Q: The target is a KH domain-containing protein from Cyanophyceae, possibly just one domain of it: MPDYATLTRLLIEPLVEDPASLHIDLEATCGGGRIWVRVSFDNQDKGRVFGRGGRTLTAIRQILISSALMVGQRLNVEVHNPMARPDHPSRRGDWA

The starting binder is a nanobody: EVQLVESGGGLVQAGGSLRLSCVASGISLKGKFVAWYRQPPGNERDWVATIVKDSTFYADSVKGRFTVSRDNAKNTLYLQMNSLEPEDTATYYCWDAKDDIWGQGTLVTVSS

This is the structural model for those sequences.
């Protein structure tokens, strides 16, 4: 099984100001057939991690999904903004 | 001023090879998240390959045929394209993820 936590850190760490703010959580479901990669980072880095129109995050997703498909796994990436709660949307609007 | 300039495109027969270059100025490419994309005629821009530090990643359609590399001394990103197919015909762009900067593109045409 690929080390998705290390791979995710490799891809995102160059985009954030403080690597210590980057938190990555993995969950496997469906008997290990589906991988959930959950990422959080300092709100100041949101623009860099997502990129214009979400392009940067899309590029990161493509790499992670391709790596999972090589071993027959399906993969989802979820990004959490610790400043924006699920039931209290941010006044700055939604993430891209 | 940050600038990426691609070169090396051209007309090639199916089965042939080309090497594309992307020279960066205003930034160092060392260790950075940089990628190749391509836009086939009349289509959207598709991901081709990425390099981050010493790791490389490829789209399924080019895996085994294309190789991305970086020469830090020349501040240049390369894409070696082997076993070219007509479906590889596209304008190829290099992209710096952190600054969201694209080159102008270089056209590759693969004829049968």
């Amino acid at each position: 099984m690929p080390d998705y936590a290390t791979l995710t850190r490799l891809l995102i760490e160059p985009l954030v100001e403080d690597p210590a703010s980057l938190h990555i959580d993995l969950e496997a479901t469906c008997g290990g057939g589906r991988i959930w990669v959950r990422v959080s980072f300092d709100n100041q880095d949101k623009g860099r991690v997502f990129g214009r129109g979400g392009r940067t995050l899309t590029a990161i997703r493509q790499i992670l999904i391709s790596s999972a498909l090589m071993v027959g796994q399906r993969l989802n990436v979820e990004v959490h903004n610790p400043m924006a709660r699920p039931d209290h949307p941010s006044r700055r609007g939604d993430w891209a | 001023e940050v600038q990426l300039v691609e070169s090396g495109g051209g007309l090639v027969q199916a089965g042939g090879s080309l090497r594309l270059s992307c020279v960066a100025s205003g930034i160092s490419l060392k260790g950075k998240f940089v990628a190749w994309y391509r836009q086939p005629p009349g289509n959207e821009r598709d991901w081709v390959a990425t390099i981050v530090k010493d790791s490389t990643f490829y789209a399924d359609s080019v895996k085994g045929r294309f190789t991305v590399s970086r020469d830090n001394a020349k501040n240049t990103l390369y894409l070696q394209m082997n076993s070219l197919e007509p479906e590889d015909t596209a304008t190829y762009y290099c992209w710096d993820a952190k600054d969201d900067i694209w080159g102008q593109g270089t056209l590759v045409t693969v004829s049968s």

Where do they meet?

A: Mainly on target helices. The binder's Phe33, Trp47, Thr50, Val52 and Phe57 cover a hydrophobic patch including target Leu7, Leu10, Leu11 and Ile63, while its CDR3 reaches target Leu15, Arg48 and Arg55. Numbering is sequential along each chain, not an antibody scheme. All structures and binding effects here are computed, and none has been tested experimentally.

Q: How do leucine in place of Ser55, glutamate in place of Trp95 and glutamine in place of Ala97 together affect recognition of the target?

A: Predicted recognition suffers. In CDR2, Leu55 rests on target Leu10, and in CDR3, Gln97 hydrogen-bonds to target Thr56. But Glu95 gives up tryptophan's contacts with target Arg55, Thr56 and Ala59. No single replacement can be blamed, and the starting design remains the incumbent, the best so far.

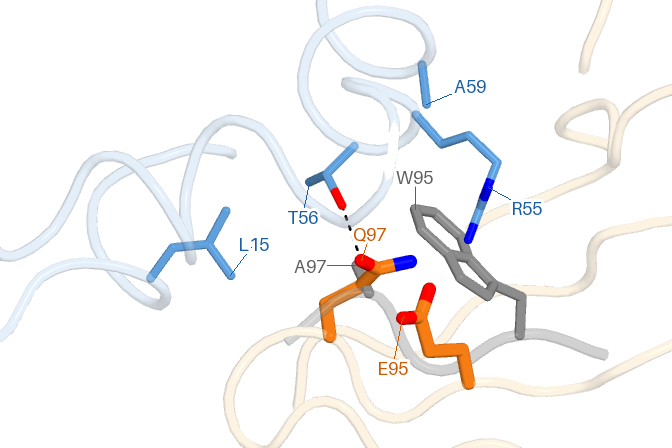
Glutamine replacing Ala97 and glutamate replacing Trp95 near target Leu15, Arg55, Thr56 and Ala59, with old side chains gray, new ones orange and target residues blue. These views use one predicted model apiece and draw its polar contacts as dashes; a bond that most other predictions lack is treated as absent in the text.

Q: Is arginine in place of Lys53 favourable for binding?

A: It is predicted to be about neutral, so the incumbent stays. Both positively charged side chains lie against target Leu10 from CDR2. Arginine adds a salt bridge to target Glu13, without evident benefit.

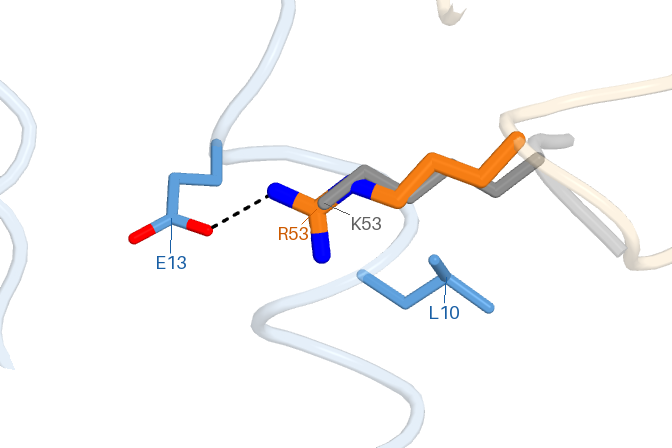
Arginine replacing Lys53, beside target Leu10 and Glu13.

Q: With tyrosine in place of Lys98, does the binder hold on any differently?

A: Yes, it is expected to hold on better, and this mutant becomes the incumbent. In CDR3, lysine lay against target Leu15 and Arg48. Tyrosine covers target Pro14 and Leu15 and hydrogen-bonds to the backbone of Leu11. Its ring probably suits this nonpolar surface, and it removes a positive charge near an arginine.

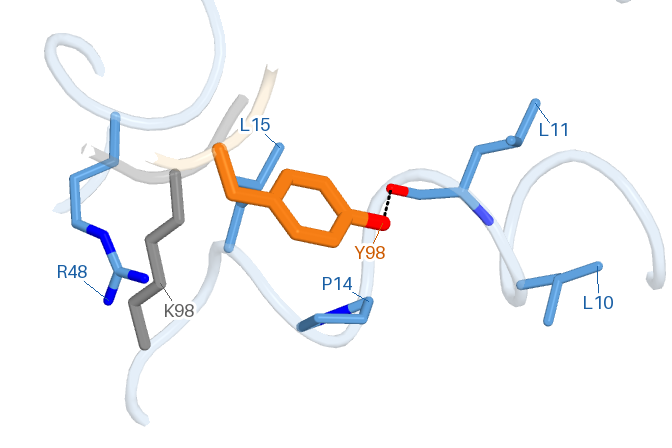
Tyrosine replacing Lys98, near target Leu11, Pro14, Leu15 and Arg48.

Q: Is valine in place of Phe33 harmful or helpful?

A: Very harmful, the prediction suggests. This CDR1 phenylalanine sits against target Leu11, Ala59 and Ile63, whereas the mutant has no reliable bound arrangement. Valine is probably too small to fill that space.

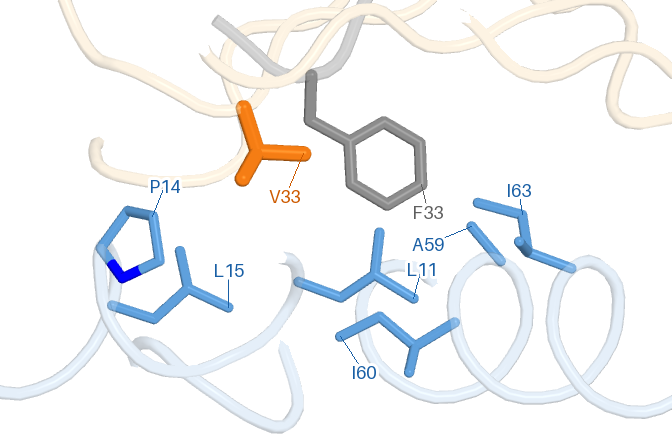
Valine replacing Phe33, facing target Leu11, Ala59 and Ile63.

Q: What happens to recognition with threonine in place of Ser28, histidine in place of Ser55 and glutamate in place of Asp100?

A: It declines in the model. Neither residue at 28 engages the target steadily, and His55 leans on target Leu10, which serine only grazed. In CDR3, Asp100 formed salt bridges with target Arg52 and Arg55, while Glu100 merely brushes target Gly47. Losing those bridges may matter, though the replacements are not separated.

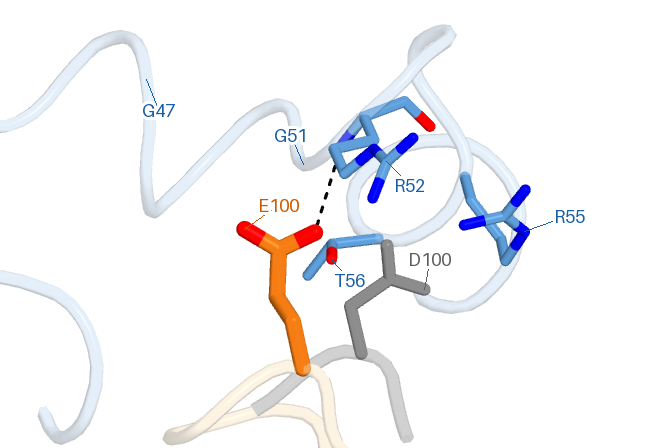
Glutamate replacing Asp100, near target Gly47, Arg52 and Arg55.

Q: Are threonine in place of Ser28, histidine in place of Ser55 and lysine in place of Tyr98 a favourable combination?

A: No, they are predicted to be unfavourable. Thr28 stays uninvolved and His55 again meets target Leu10. Lys98 touches target Arg48 but lacks tyrosine's hydrogen bond and its cover of target Pro14 and Leu15, consistent with the earlier preference for tyrosine.

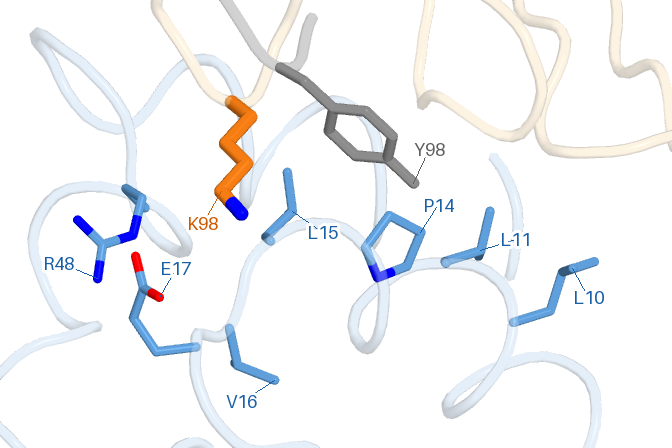
Lysine replacing Tyr98, near target Leu11, Pro14, Leu15 and Arg48.

Q: Does phenylalanine in place of Thr50 change the binder's hold?

A: Yes, the modelled hold weakens. The larger CDR2 residue keeps target Ile63 and reaches Ala59. However, binder Phe33 leaves that alanine and Tyr98 loses its hydrogen bond, so in this setting the ring may unsettle its neighbours.

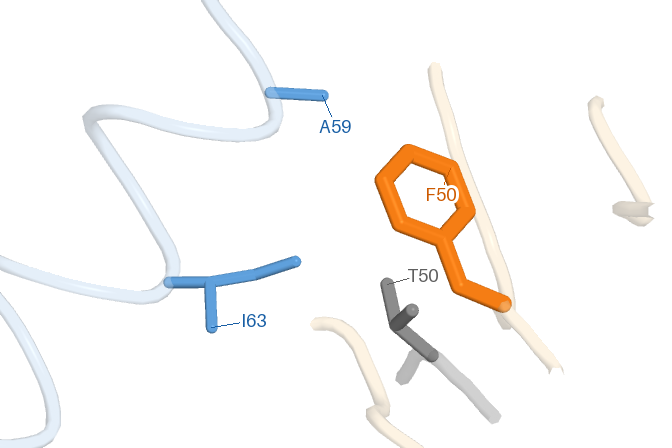
Phenylalanine replacing Thr50, beside target Ala59 and Ile63.

Q: Does isoleucine in place of Ala97 help or harm?

A: It harms, by the prediction. The incumbent's Ala97 hydrogen-bonds through its backbone to target Thr56. Isoleucine only presses against that threonine, and binder Trp95 loses target Ala59. The branched side chain may prevent a close approach.

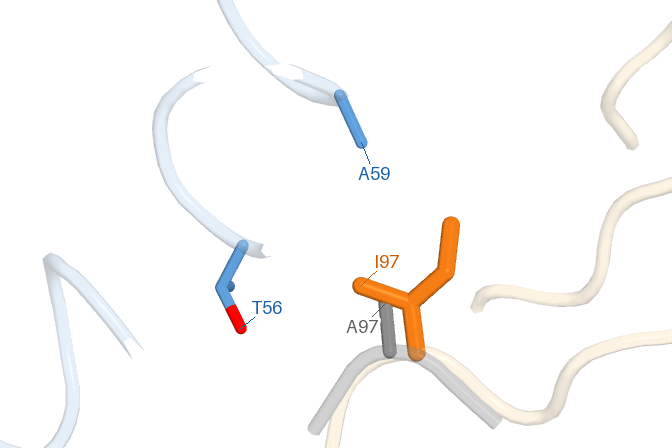
Isoleucine replacing Ala97, near target Thr56 and Ala59.

Q: How does leucine in place of Lys53 affect recognition?

A: Predicted recognition suffers greatly. Leucine touches target Leu10 just as lysine does, so the contacts don't explain it. Since arginine is tolerated, a positive charge or a long polar side chain may matter here.

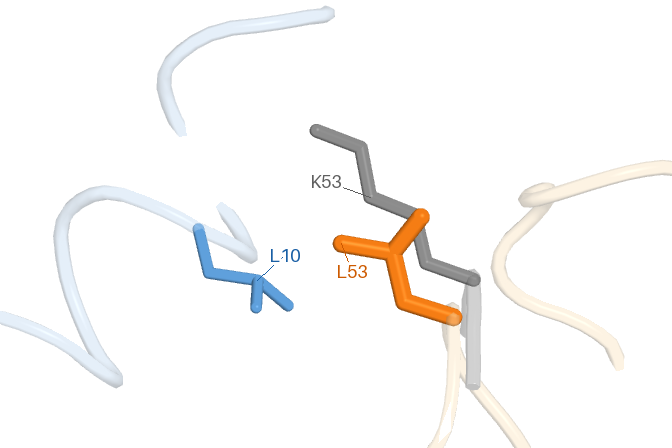
Leucine replacing Lys53, beside target Leu10.

Q: Is it favourable to have proline in place of Thr50, proline in place of Phe57 and arginine in place of Tyr98?

A: No, it is computed to be strongly unfavourable, with no dependable placement on the target. The old residues covered target Leu7, Pro14, Leu15 and Ile63. Prolines could distort the strands around CDR2, and arginine could be repelled by target Arg48, but their shares are unknown.

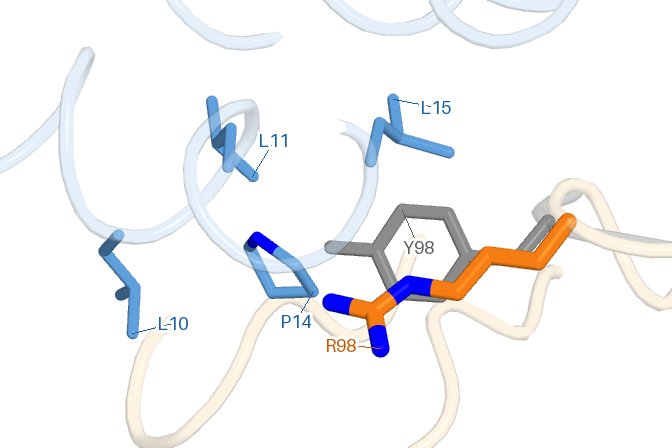
Arginine replacing Tyr98, overlaid on the earlier design's pose near target Leu11, Pro14 and Leu15.

Q: With phenylalanine in place of Tyr98, is the hold any different?

A: Yes, it is expected to loosen. The ring touches target Leu15 and Arg48, but loses Pro14 and the hydrogen bond to the target's Leu11 backbone. Only a hydroxyl is missing, which suggests that this group anchors the ring.

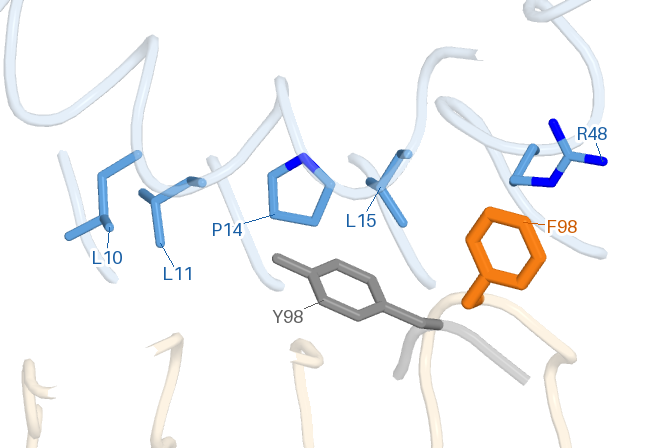
Phenylalanine replacing Tyr98, near target Leu11, Pro14, Leu15 and Arg48.

Q: Is isoleucine in place of Phe33 harmful or helpful?

A: Severely harmful in the model, which finds no convincing complex. Like valine, isoleucine is hydrophobic but branched, so spanning target Leu11, Ala59 and Ile63 seems to need a large, flat ring.

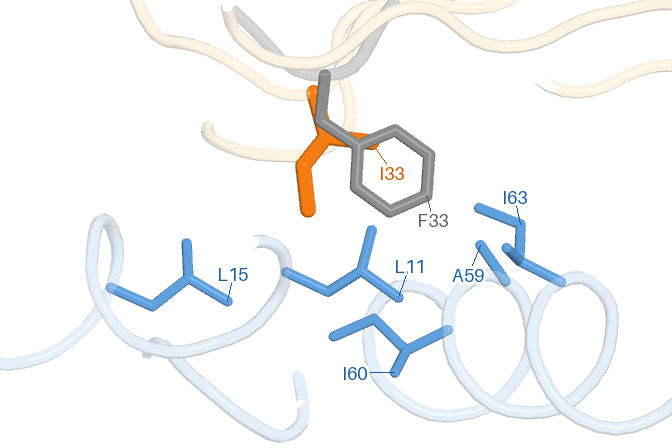
Isoleucine replacing Phe33, facing target Leu11, Ala59 and Ile63.

Q: What do tyrosine in place of Phe33, glutamine in place of Ala97 and phenylalanine in place of Tyr98 do to recognition?

A: It is predicted to fall sharply, and the mutant cannot be placed with confidence. The old residues supplied hydrophobic contacts and hydrogen bonds to target Leu11 and Thr56. Phe98 is already costly alone, and Tyr33 might bury a hydroxyl in nonpolar surroundings, but that is not isolated.

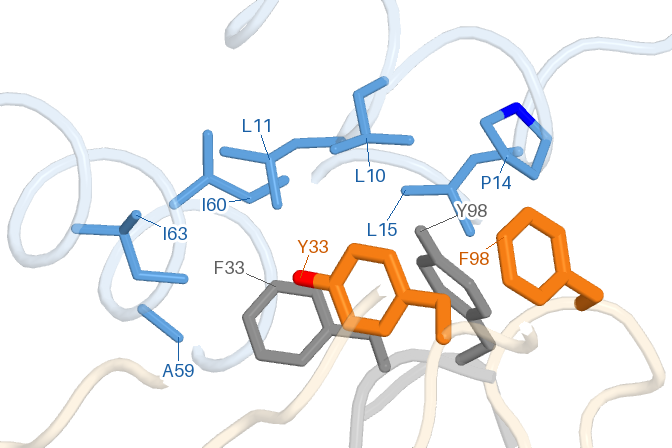
Tyrosine replacing Phe33 and phenylalanine replacing Tyr98, near target Leu11, Pro14, Leu15 and Ile63.

Q: Are phenylalanine in place of Thr50, histidine in place of Ser55 and threonine in place of Trp95 favourable together?

A: Yes, they are predicted to be, and this mutant is the new incumbent. The binder shifts on the target. Phe50 covers target Ala59 and Ile63, His55 meets target Leu10, and Phe33 moves onto target Leu15. Thr95 makes no lasting contact, while binder framework residues Tyr37 and Arg45 take over tryptophan's contact with target Arg55. Removing tryptophan may make room for Phe50, which is unfavourable alone, but the credit belongs to the combination.

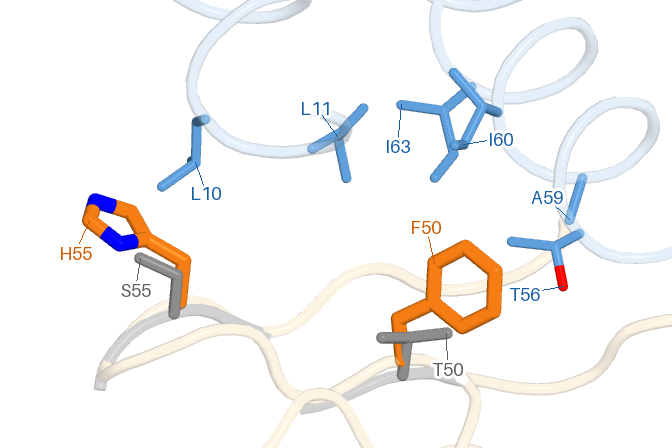
Phenylalanine replacing Thr50 and histidine replacing Ser55, with the old binder overlaid on the new pose near target Leu10, Ala59 and Ile63.

Q: Does glutamate in place of Asp100, on its own, change the hold?

A: Yes, the computed hold strengthens, making this the incumbent. In the shifted pose, aspartate's salt bridge is to target Arg52. Glutamate lies along target Gly51 and Arg52, hydrogen-bonds to the latter's backbone and forms a salt bridge with target Arg55. Its extra length seems to suit this pose, whereas in the earlier triple mutant it scarcely reached the target.

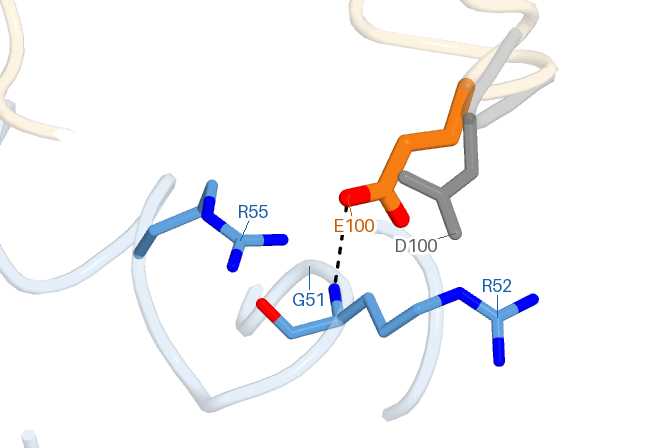
Glutamate replacing Asp100, beside target Gly51, Arg52 and Arg55.

Q: Does glycine in place of Glu100 help or harm?

A: It harms predicted binding, so glutamate stays. Glycine keeps none of the contacts with target Gly51, Arg52 and Arg55, which supports a role for the acidic side chain.

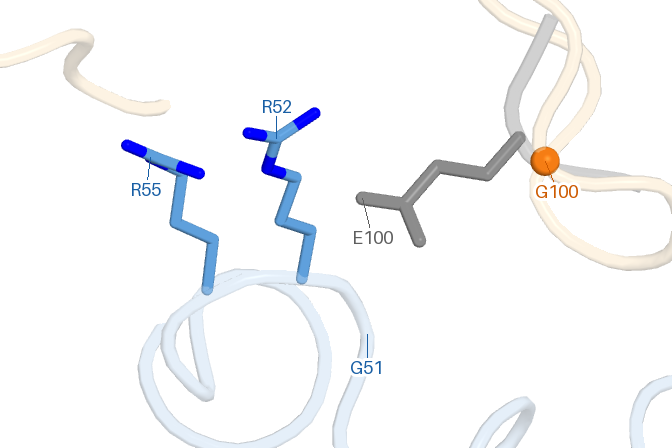
Glycine replacing Glu100, beside target Gly51, Arg52 and Arg55.

Q: Which design is best overall?

A: The incumbent, carrying Phe50, His55, Thr95, Tyr98 and Glu100. It is predicted to bind far better than the start, with a confidently modelled interface: EVQLVESGGGLVQAGGSLRLSCVASGISLKGKFVAWYRQPPGNERDWVAFIVKDHTFYADSVKGRFTVSRDNAKNTLYLQMNSLEPEDTATYYCTDAYDEIWGQGTLVTVSS

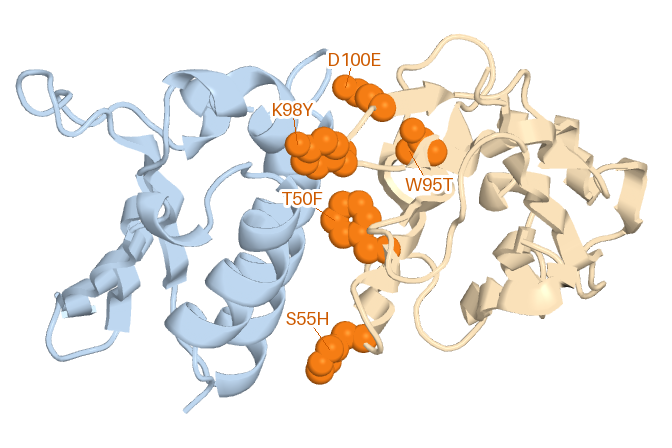
The whole final complex, with the target pale blue, the binder pale orange and side chains that differ from the start as orange spheres.

Q: What does this target want from a binder?

A: The predictions favour aromatic cover for its hydrophobic helices. Binder Phe33 lies on target Leu11, Pro14 and Leu15, while Trp47, Phe50 and Phe57 surround target Ile63, and Val52 and His55 meet target Leu10. Phenylalanine at 50 is favoured only alongside His55 and the smaller Thr95.

At the polar edge, they favour tyrosine at binder position 98, whose hydrogen bond now goes to target Glu17. They also favour glutamate at 100 in the final pose, facing target Arg52 and Arg55, with binder Tyr37 and Trp102 flanking Arg55. Binder position 53 does best with lysine or arginine.

They argue against valine or isoleucine at binder position 33, leucine at 53, isoleucine at 97, losing the hydroxyl at 98 and losing the acid at 100. Prolines around CDR2 are suspect too, though they appear only in combination.